The target was a response regulator from Clostridium.

Target sequence: MNKILIIEDDLKLKKYMQEYLNAYDYNTILLNDFENVIEDVQHIEPNIIILDINLPTFDGFYFLKIIRNKSNVPVIIV

Starting nanobody, numbered sequentially along the chain: QVQLVESGGGLVQAGGSLRLSCAASGRTDSINAMGWFRQAPGKEREFVAVVFWFSGFTDYAHSVKGRFTISRDNAKNTVYLQMNSLKPEDTAVYYCAVAVGGTSPRRPNYWGQGTQVTVSS

Backbone model:
Amino acid sequence: MNKILIIEDDLKLKKYMQEYLNAYDYNTILLNDFENVIEDVQHIEPNIIILDINLPTFDGFYFLKIIRNKSNVPVIIV
Amino acid sequence: QVQLVESGGGLVQAGGSLRLSCAASGRTDSINAMGWFRQAPGKEREFVAVVFWFSGFTDYAHSVKGRFTISRDNAKNTVYLQMNSLKPEDTAVYYCAVAVGGTSPRRPNYWGQGTQVTVSS
Repeated sequence: MNKILIIEDDLKLKKYMQEYLNAYDYNTILLNDFENVIEDVQHIEPNIIILDINLPTFDGFYFLKIIRNKSNVPVIIV
Repeated sequence: QVQLVESGGGLVQAGGSLRLSCAASGRTDSINAMGWFRQAPGKEREFVAVVFWFSGFTDYAHSVKGRFTISRDNAKNTVYLQMNSLKPEDTAVYYCAVAVGGTSPRRPNYWGQGTQVTVSS
């Protein structure tokens, strides 16, 4: 059972990403709050993170850095 | 919770057609995908078809591609399965299924009671 955390703030794009991955038998979780990303990653325990680095209200490279400091979970940059 | 009510099953001759319907009620705002599975006597339940609620994307088991069409009416929270060119091996109990949230529709959260489809040769 593969669990994918999607970090994307575009409302339509994240729903499309979710459904596309569900079609390949992945379970997905959409991150709704970007204030506590590390705590959310730790609680969710995803197998893979998909991170949109071009977040208009957040520094995506900052999120990548802090996730990498606390976890070896694979991160796919989009 | 989500409740599912199937209809449209019956007896049909090989080569014929049937249309199944499934209406969802209850907490329907979280539906991610609706689909159909089937179980023939002595066999394991198998995936048949799915439609995704936001995108409208569809997927089918290899054995039914080109013969079955899944469609949806989001306003009625209803999914349909048009089954054409039916074969005796399509004989089974057909179950409607719903996946909610980010759950894969291959392991759906809610099931209907099933409707019998019998295809005579």

All structures and shifts in binding described here were computed predictions, and none was checked by experiment.

## Mutant 1: F54V

We begin in the binder's CDR2, where F54 lay against the target's helical residues K12, K15 and Y16 and made a backbone hydrogen bond to E19. F54V was predicted to bind more weakly, so the starting design remained the incumbent, our best so far. Valine kept the hydrogen bond and touched target K15, Y16 and E19, but lost K12. It probably covered too little of the helix.

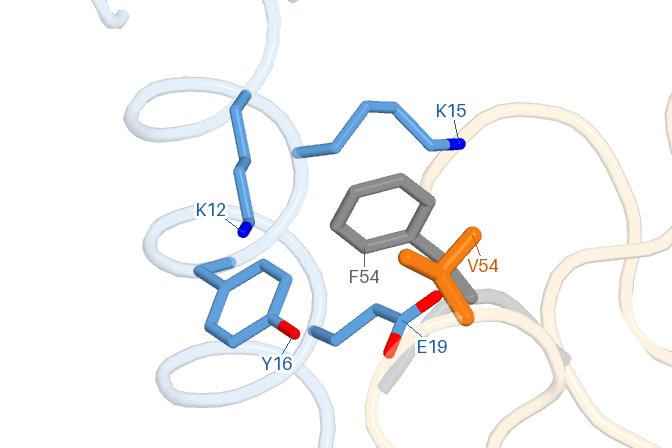
F54V beside target K12, K15, Y16 and E19, with the old side chain in gray, the new one in orange and target residues in blue. Throughout, dashed lines are the polar contacts of just the one model drawn; the text follows the consensus of the predictions, so the two can differ.

## Mutant 2: F54Y

F54Y added a hydroxyl to the same ring over target K12, K15 and Y16. Predicted binding was essentially unchanged, and the incumbent kept phenylalanine. Tyrosine made the same contacts, suggesting that the ring did the work and the hydroxyl added little.

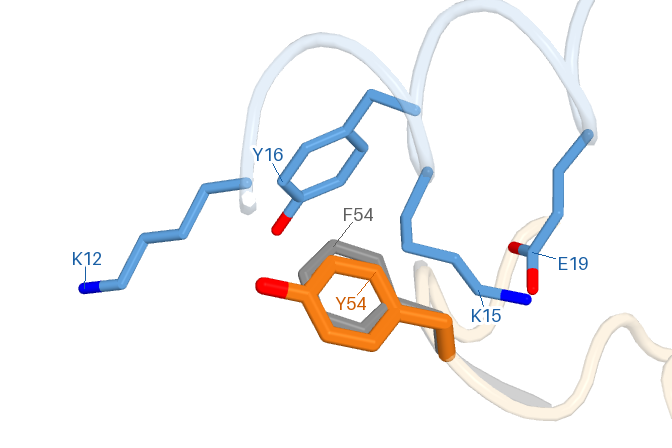
F54Y with target K12, K15, Y16 and E19.

## Mutant 3: G101L/G102D

Now to CDR3, where G101L/G102D replaced neighboring glycines. G101 only grazed target Q18 and N22, while the backbone of G102 hydrogen-bonded to target N22 and to the backbone of T28. The predicted effect was strongly negative, and no reliable binding pose emerged. The loop may have needed glycine's small size or flexibility, though the two swaps could not be judged separately.

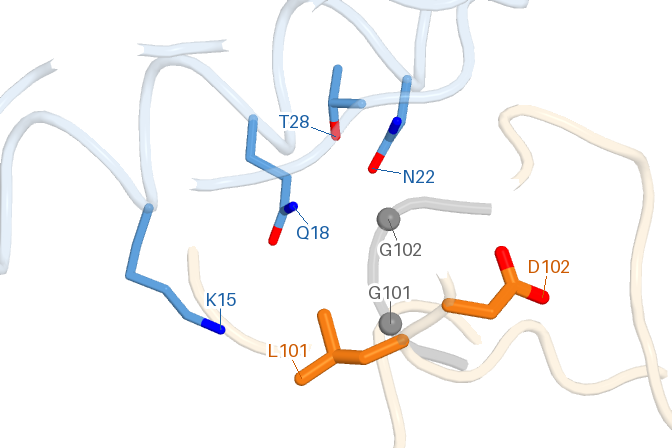
G101L/G102D laid onto the incumbent's pose, near target K15, Q18, N22 and T28.

## Mutant 4: G101S

G101S changed only the glycine that brushed target Q18 and N22. This mutant was predicted to bind far more weakly and could not be placed with confidence. Such faint contacts do not explain the loss. Perhaps the loop took a backbone shape here that glycine adopts more easily than other residues.

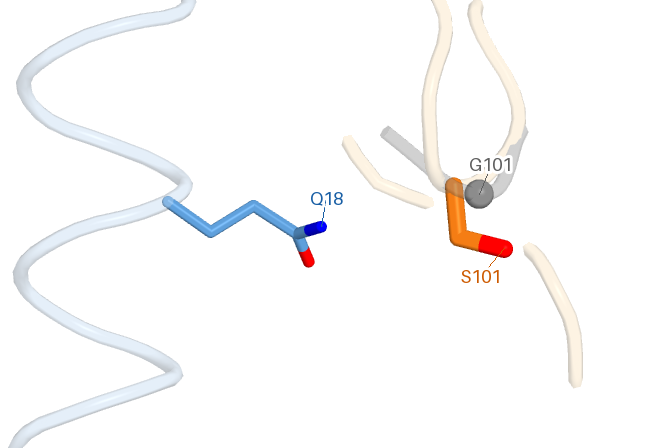
G101S overlaid on the incumbent's pose, beside target Q18.

## Mutant 5: S104N

Further along CDR3, S104 rested against target D25 and hydrogen-bonded to it, while its backbone bonded to target N27. The swap S104N was expected to hurt badly, and it left no dependable pose. Asparagine can also donate hydrogen bonds, but its extra length may have spoiled a close fit against the aspartate.

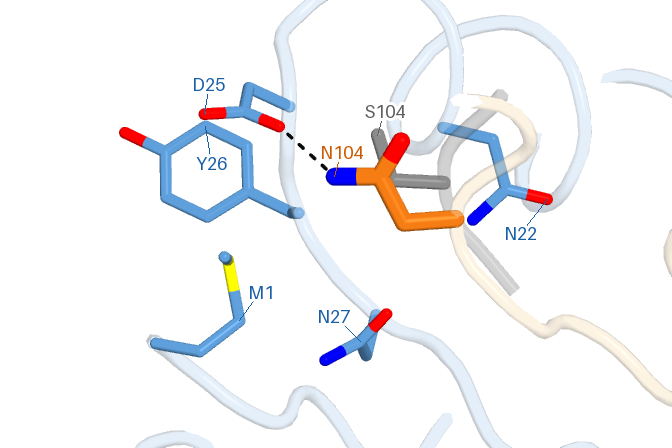
S104N among target M1, N22, D25, Y26 and N27.

## Mutant 6: G101S/R107A

G101S/R107A combined the serine swap near target Q18 and N22 with removal of the CDR3 arginine that formed a salt bridge to target D25. The predicted effect was large and negative, with no trustworthy pose. Since G101S alone had done similar damage, we learned little about the value of the salt bridge.

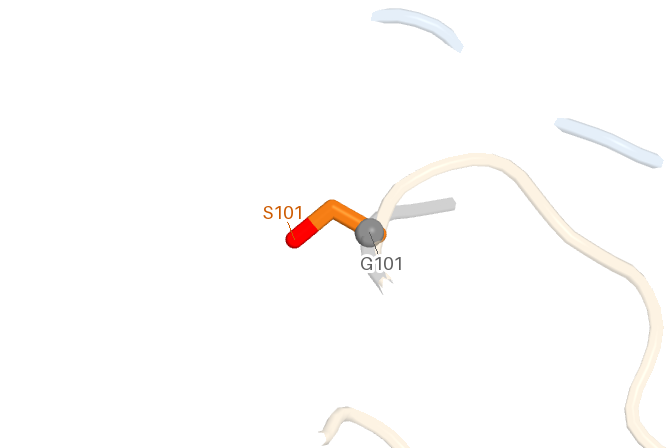
The G101S swap of this mutant, laid onto the incumbent's pose, with no target residue close enough to draw.

## Mutant 7: N32G

Over in CDR1, N32G removed the side chain of an asparagine that hydrogen-bonded to target N22. The mutant was predicted to bind more tightly and became the incumbent. Glycine gave up that bond and merely skimmed target E19, so the contacts do not account for the gain. One possibility is that the extra room let the neighboring loops settle better.

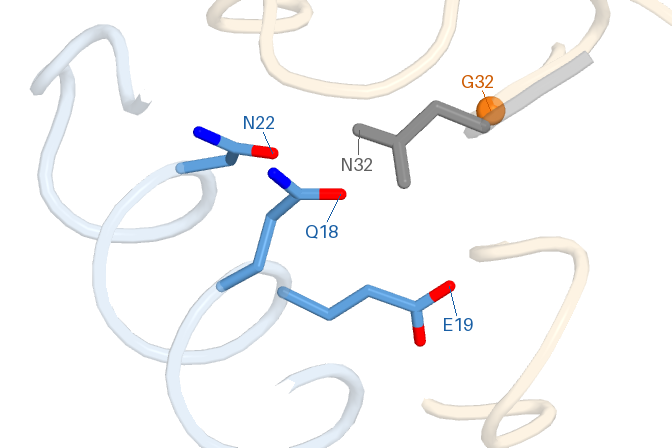
N32G with target Q18, E19 and N22.

## Mutant 8: W53E/P105A

W53E/P105A altered two loops of that new incumbent. In CDR2, W53 had hardly any contact with target E19, and in CDR3, P105 leaned on target N22. The predicted effect was positive, and both swaps were carried forward.

A105 made a backbone-to-backbone hydrogen bond with target N22, plausibly because alanine has the amide hydrogen that proline lacks. Binder G102 gained a further backbone bond to target T28, and binder F57 regained the starting design's contact with target A23. E53, however, sat near the like charge of target E19. Better backbone pairing was an attractive explanation, but neither swap was tested alone.

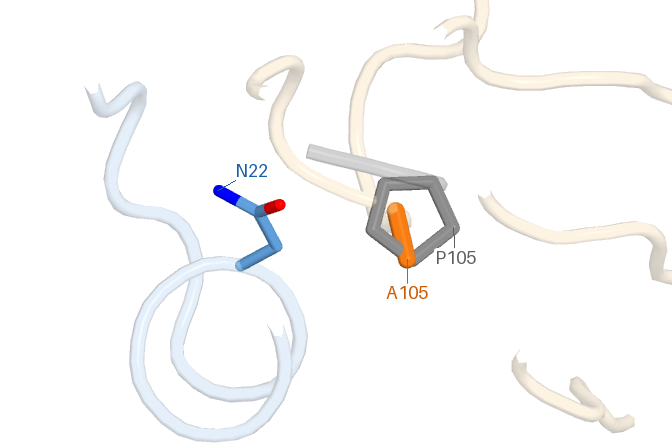
The P105A swap beside target N22.

## Mutant 9: T103H/A105S

In CDR3, T103H/A105S replaced a threonine that lightly touched target N22, Y26 and N27, along with the alanine bonded to the backbone of N22. The predicted effect was neutral, so neither swap was kept. Histidine stayed just as peripheral, while serine preserved the backbone bond and added another hydrogen bond to the backbone of target N22. That bond may only have repaid the cost of taking a hydroxyl out of water.

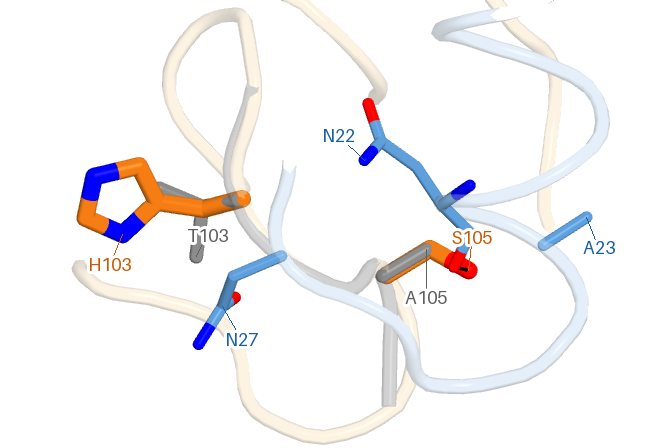
T103H/A105S with target N22, A23 and N27.

## Mutant 10: E53R/A105P

E53R/A105P reversed the binder's charge near target E19 and restored proline where alanine had bonded to target N22. Together the swaps were expected to hurt, and the incumbent stood. Arginine scarcely reached E19 and formed no salt bridge. Proline rested on N22 without the backbone bond, and binder G102 lost its added bond to target T28. This fitted the backbone-pairing idea, although arginine could have shared the blame.

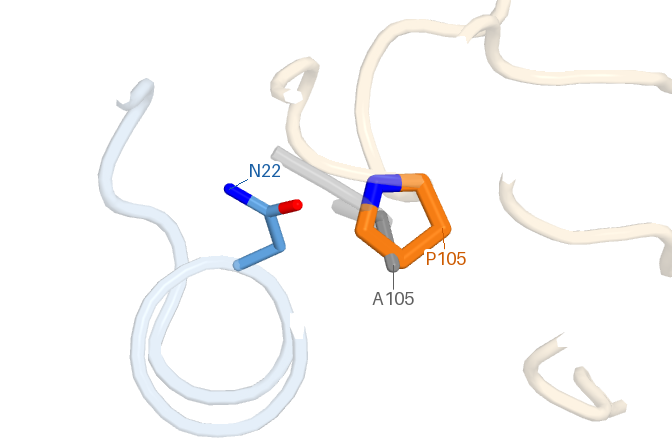
The A105P swap beside target N22.

## Mutant 11: T103F/R106H

T103F/R106H put rings at two CDR3 positions: T103, at the fringe of target N22, Y26 and N27, and R106, which lay against target D25. Binding was predicted to be much weaker, and no convincing pose was found. Losing a positive charge beside the aspartate may have mattered, as may the bulk of phenylalanine, though histidine at 103 had seemed tolerable.

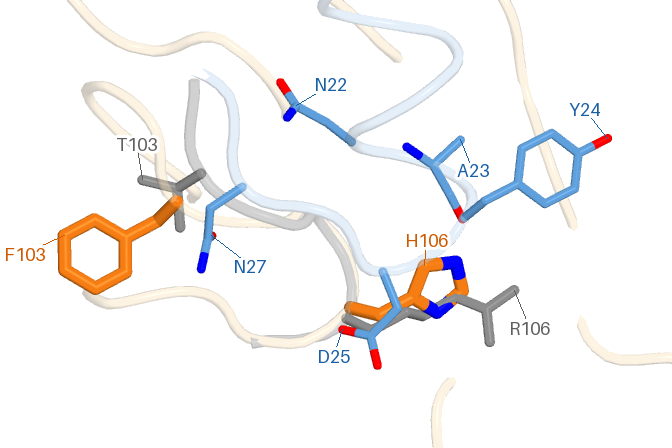
T103F/R106H superimposed on the incumbent's pose, with target N22, A23, Y24, D25 and N27.

## Mutant 12: F52N

Back in CDR2, F52 covered E19, N22 and A23 on the target helix. F52N traded that ring for a small polar amide, and the predicted effect was severely negative. With no reliable pose to inspect, we can only infer that this patch needed a broad nonpolar partner.

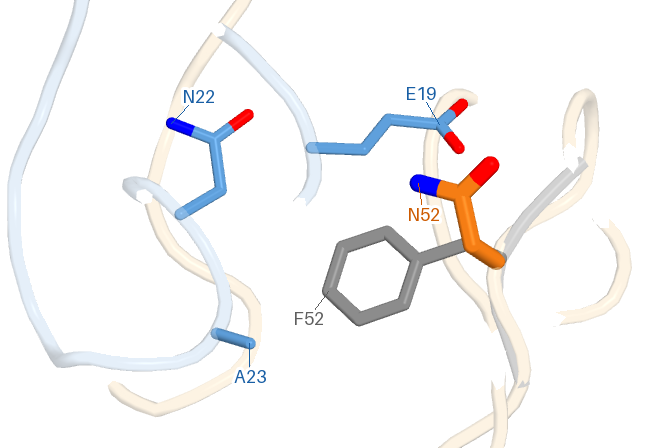
F52N laid onto the incumbent's pose, against target E19, N22 and A23.

## Mutant 13: E53Q

E53Q neutralized the binder glutamate that sat close to target E19. It was expected neither to help nor to hurt, and the incumbent retained E53. Glutamine made only glancing contact with E19, while binder R107 picked up a contact with target M1. The negative charge at 53 was apparently neither much of a burden nor an asset.

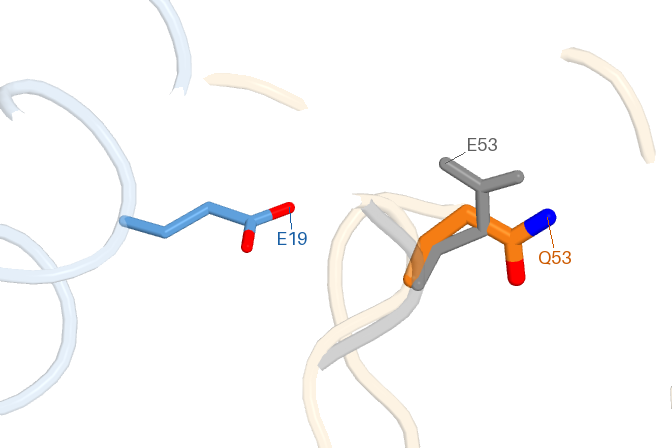
E53Q next to target E19.

## Mutant 14: G102N/R106G

G102N/R106G gave a side chain to the CDR3 glycine bonded to target N22 and T28, and removed the arginine lying against target D25. The mutant was predicted to bind far more weakly, and its placement was uncertain. Crowding at 102 or lost contact at 106 could each have been responsible.

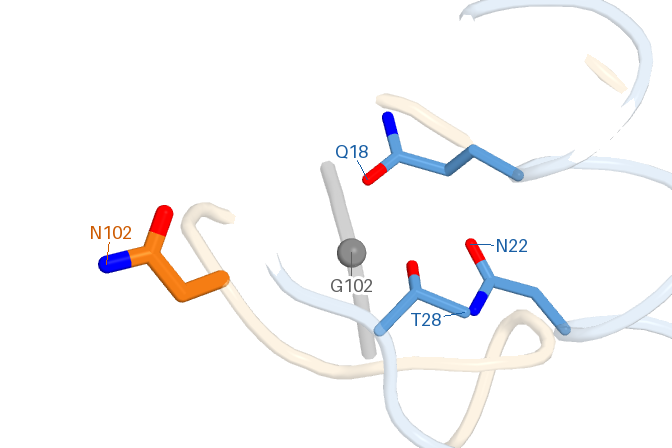
The G102N swap overlaid on the incumbent's pose, near target Q18, N22 and T28.

## Mutant 15: F54H

F54H set a smaller, more polar ring where phenylalanine spanned target K12, K15 and Y16. The predicted effect was negative. Histidine touched target K15 and E19 and added a hydrogen bond to E19, but lost K12 and Y16. Taken with valine and tyrosine, this suggested that coverage by a large ring mattered more than an extra polar bond.

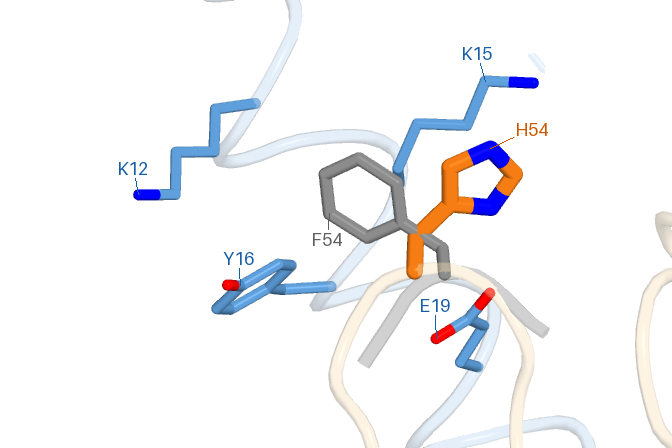
F54H with target K12, K15, Y16 and E19.

## Mutant 16: G102P

G102P changed only the glycine whose backbone bonded to target N22 and T28. It was expected to hurt greatly and gave no credible pose. Proline restricts the backbone and has no amide hydrogen to donate, so it probably disrupted pairing with the target strand at T28.

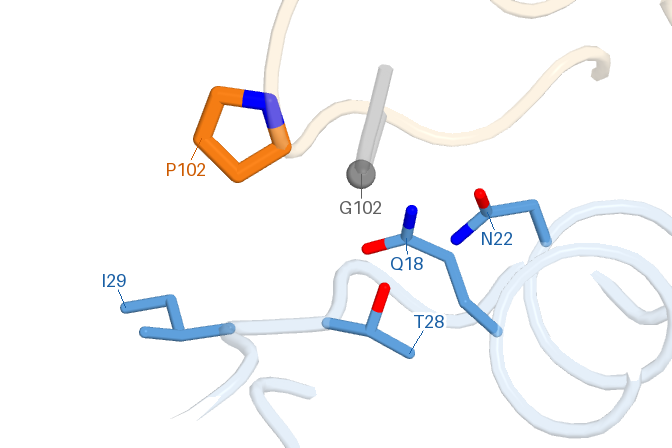
G102P laid onto the incumbent's pose, with target Q18, N22, T28 and I29.

## Mutant 17: F52Y

F52Y added a hydroxyl to the CDR2 ring covering target E19, N22 and A23. This mutant was predicted to bind much more weakly, and the incumbent stayed. Tyrosine still touched E19 and A23 and hydrogen-bonded to the backbone of A23, but it lost N22, and binder F57 lost its contact with A23. The site was probably too snug to accept the hydroxyl without shifting both rings.

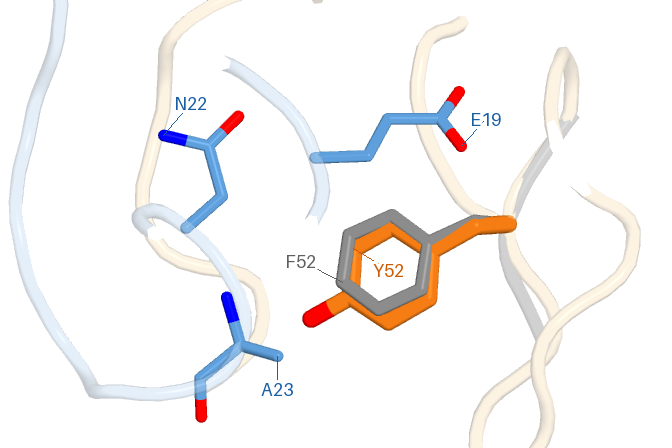
F52Y against target E19, N22 and A23.

## What the predictions favored

The best design overall carried N32G/W53E/P105A. It was predicted to bind far more tightly than the starting nanobody, with moderate confidence in the modelled interface.

Final sequence: QVQLVESGGGLVQAGGSLRLSCAASGRTDSIGAMGWFRQAPGKEREFVAVVFEFSGFTDYAHSVKGRFTISRDNAKNTVYLQMNSLKPEDTAVYYCAVAVGGTSARRPNYWGQGTQVTVSS

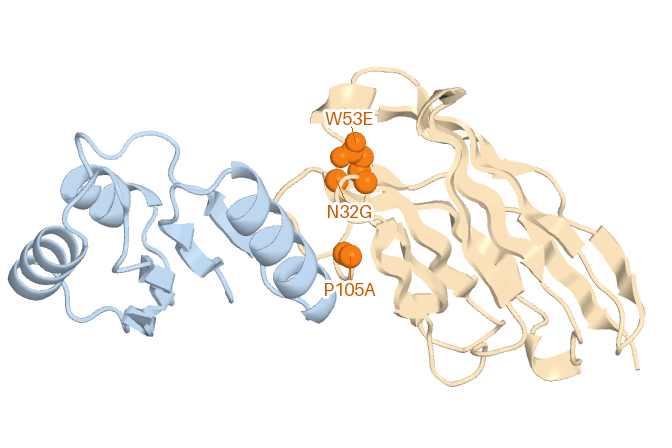
The whole final complex, with the target in pale blue, the binder in pale orange and side chains that differ from the start as orange spheres.

So what did this target want? Along its helix, the predictions favored aromatic rings from CDR2: phenylalanine at 52, with F57 sharing target A23, and phenylalanine or tyrosine at 54. Binder S55 hydrogen-bonded to target E19, though neither S55 nor F57 was varied. Position 53 accepted glutamate or glutamine, and in CDR1 glycine was preferred to asparagine at 32.

In CDR3, the predictions favored a backbone free to pair with target N22 and T28, with glycines at 101 and 102 and probably alanine or serine at 105. Target D25 was best met by a small serine at 104, accompanied by R106 and R107, whose individual contributions were never isolated.

The changes to avoid, by these predictions, were side chains on the CDR3 glycines, a longer residue at 104, smaller residues at 52 or 54, and a hydroxyl on the ring at 52. A new hydrogen bond was a poor trade whenever it came at the cost of aromatic packing.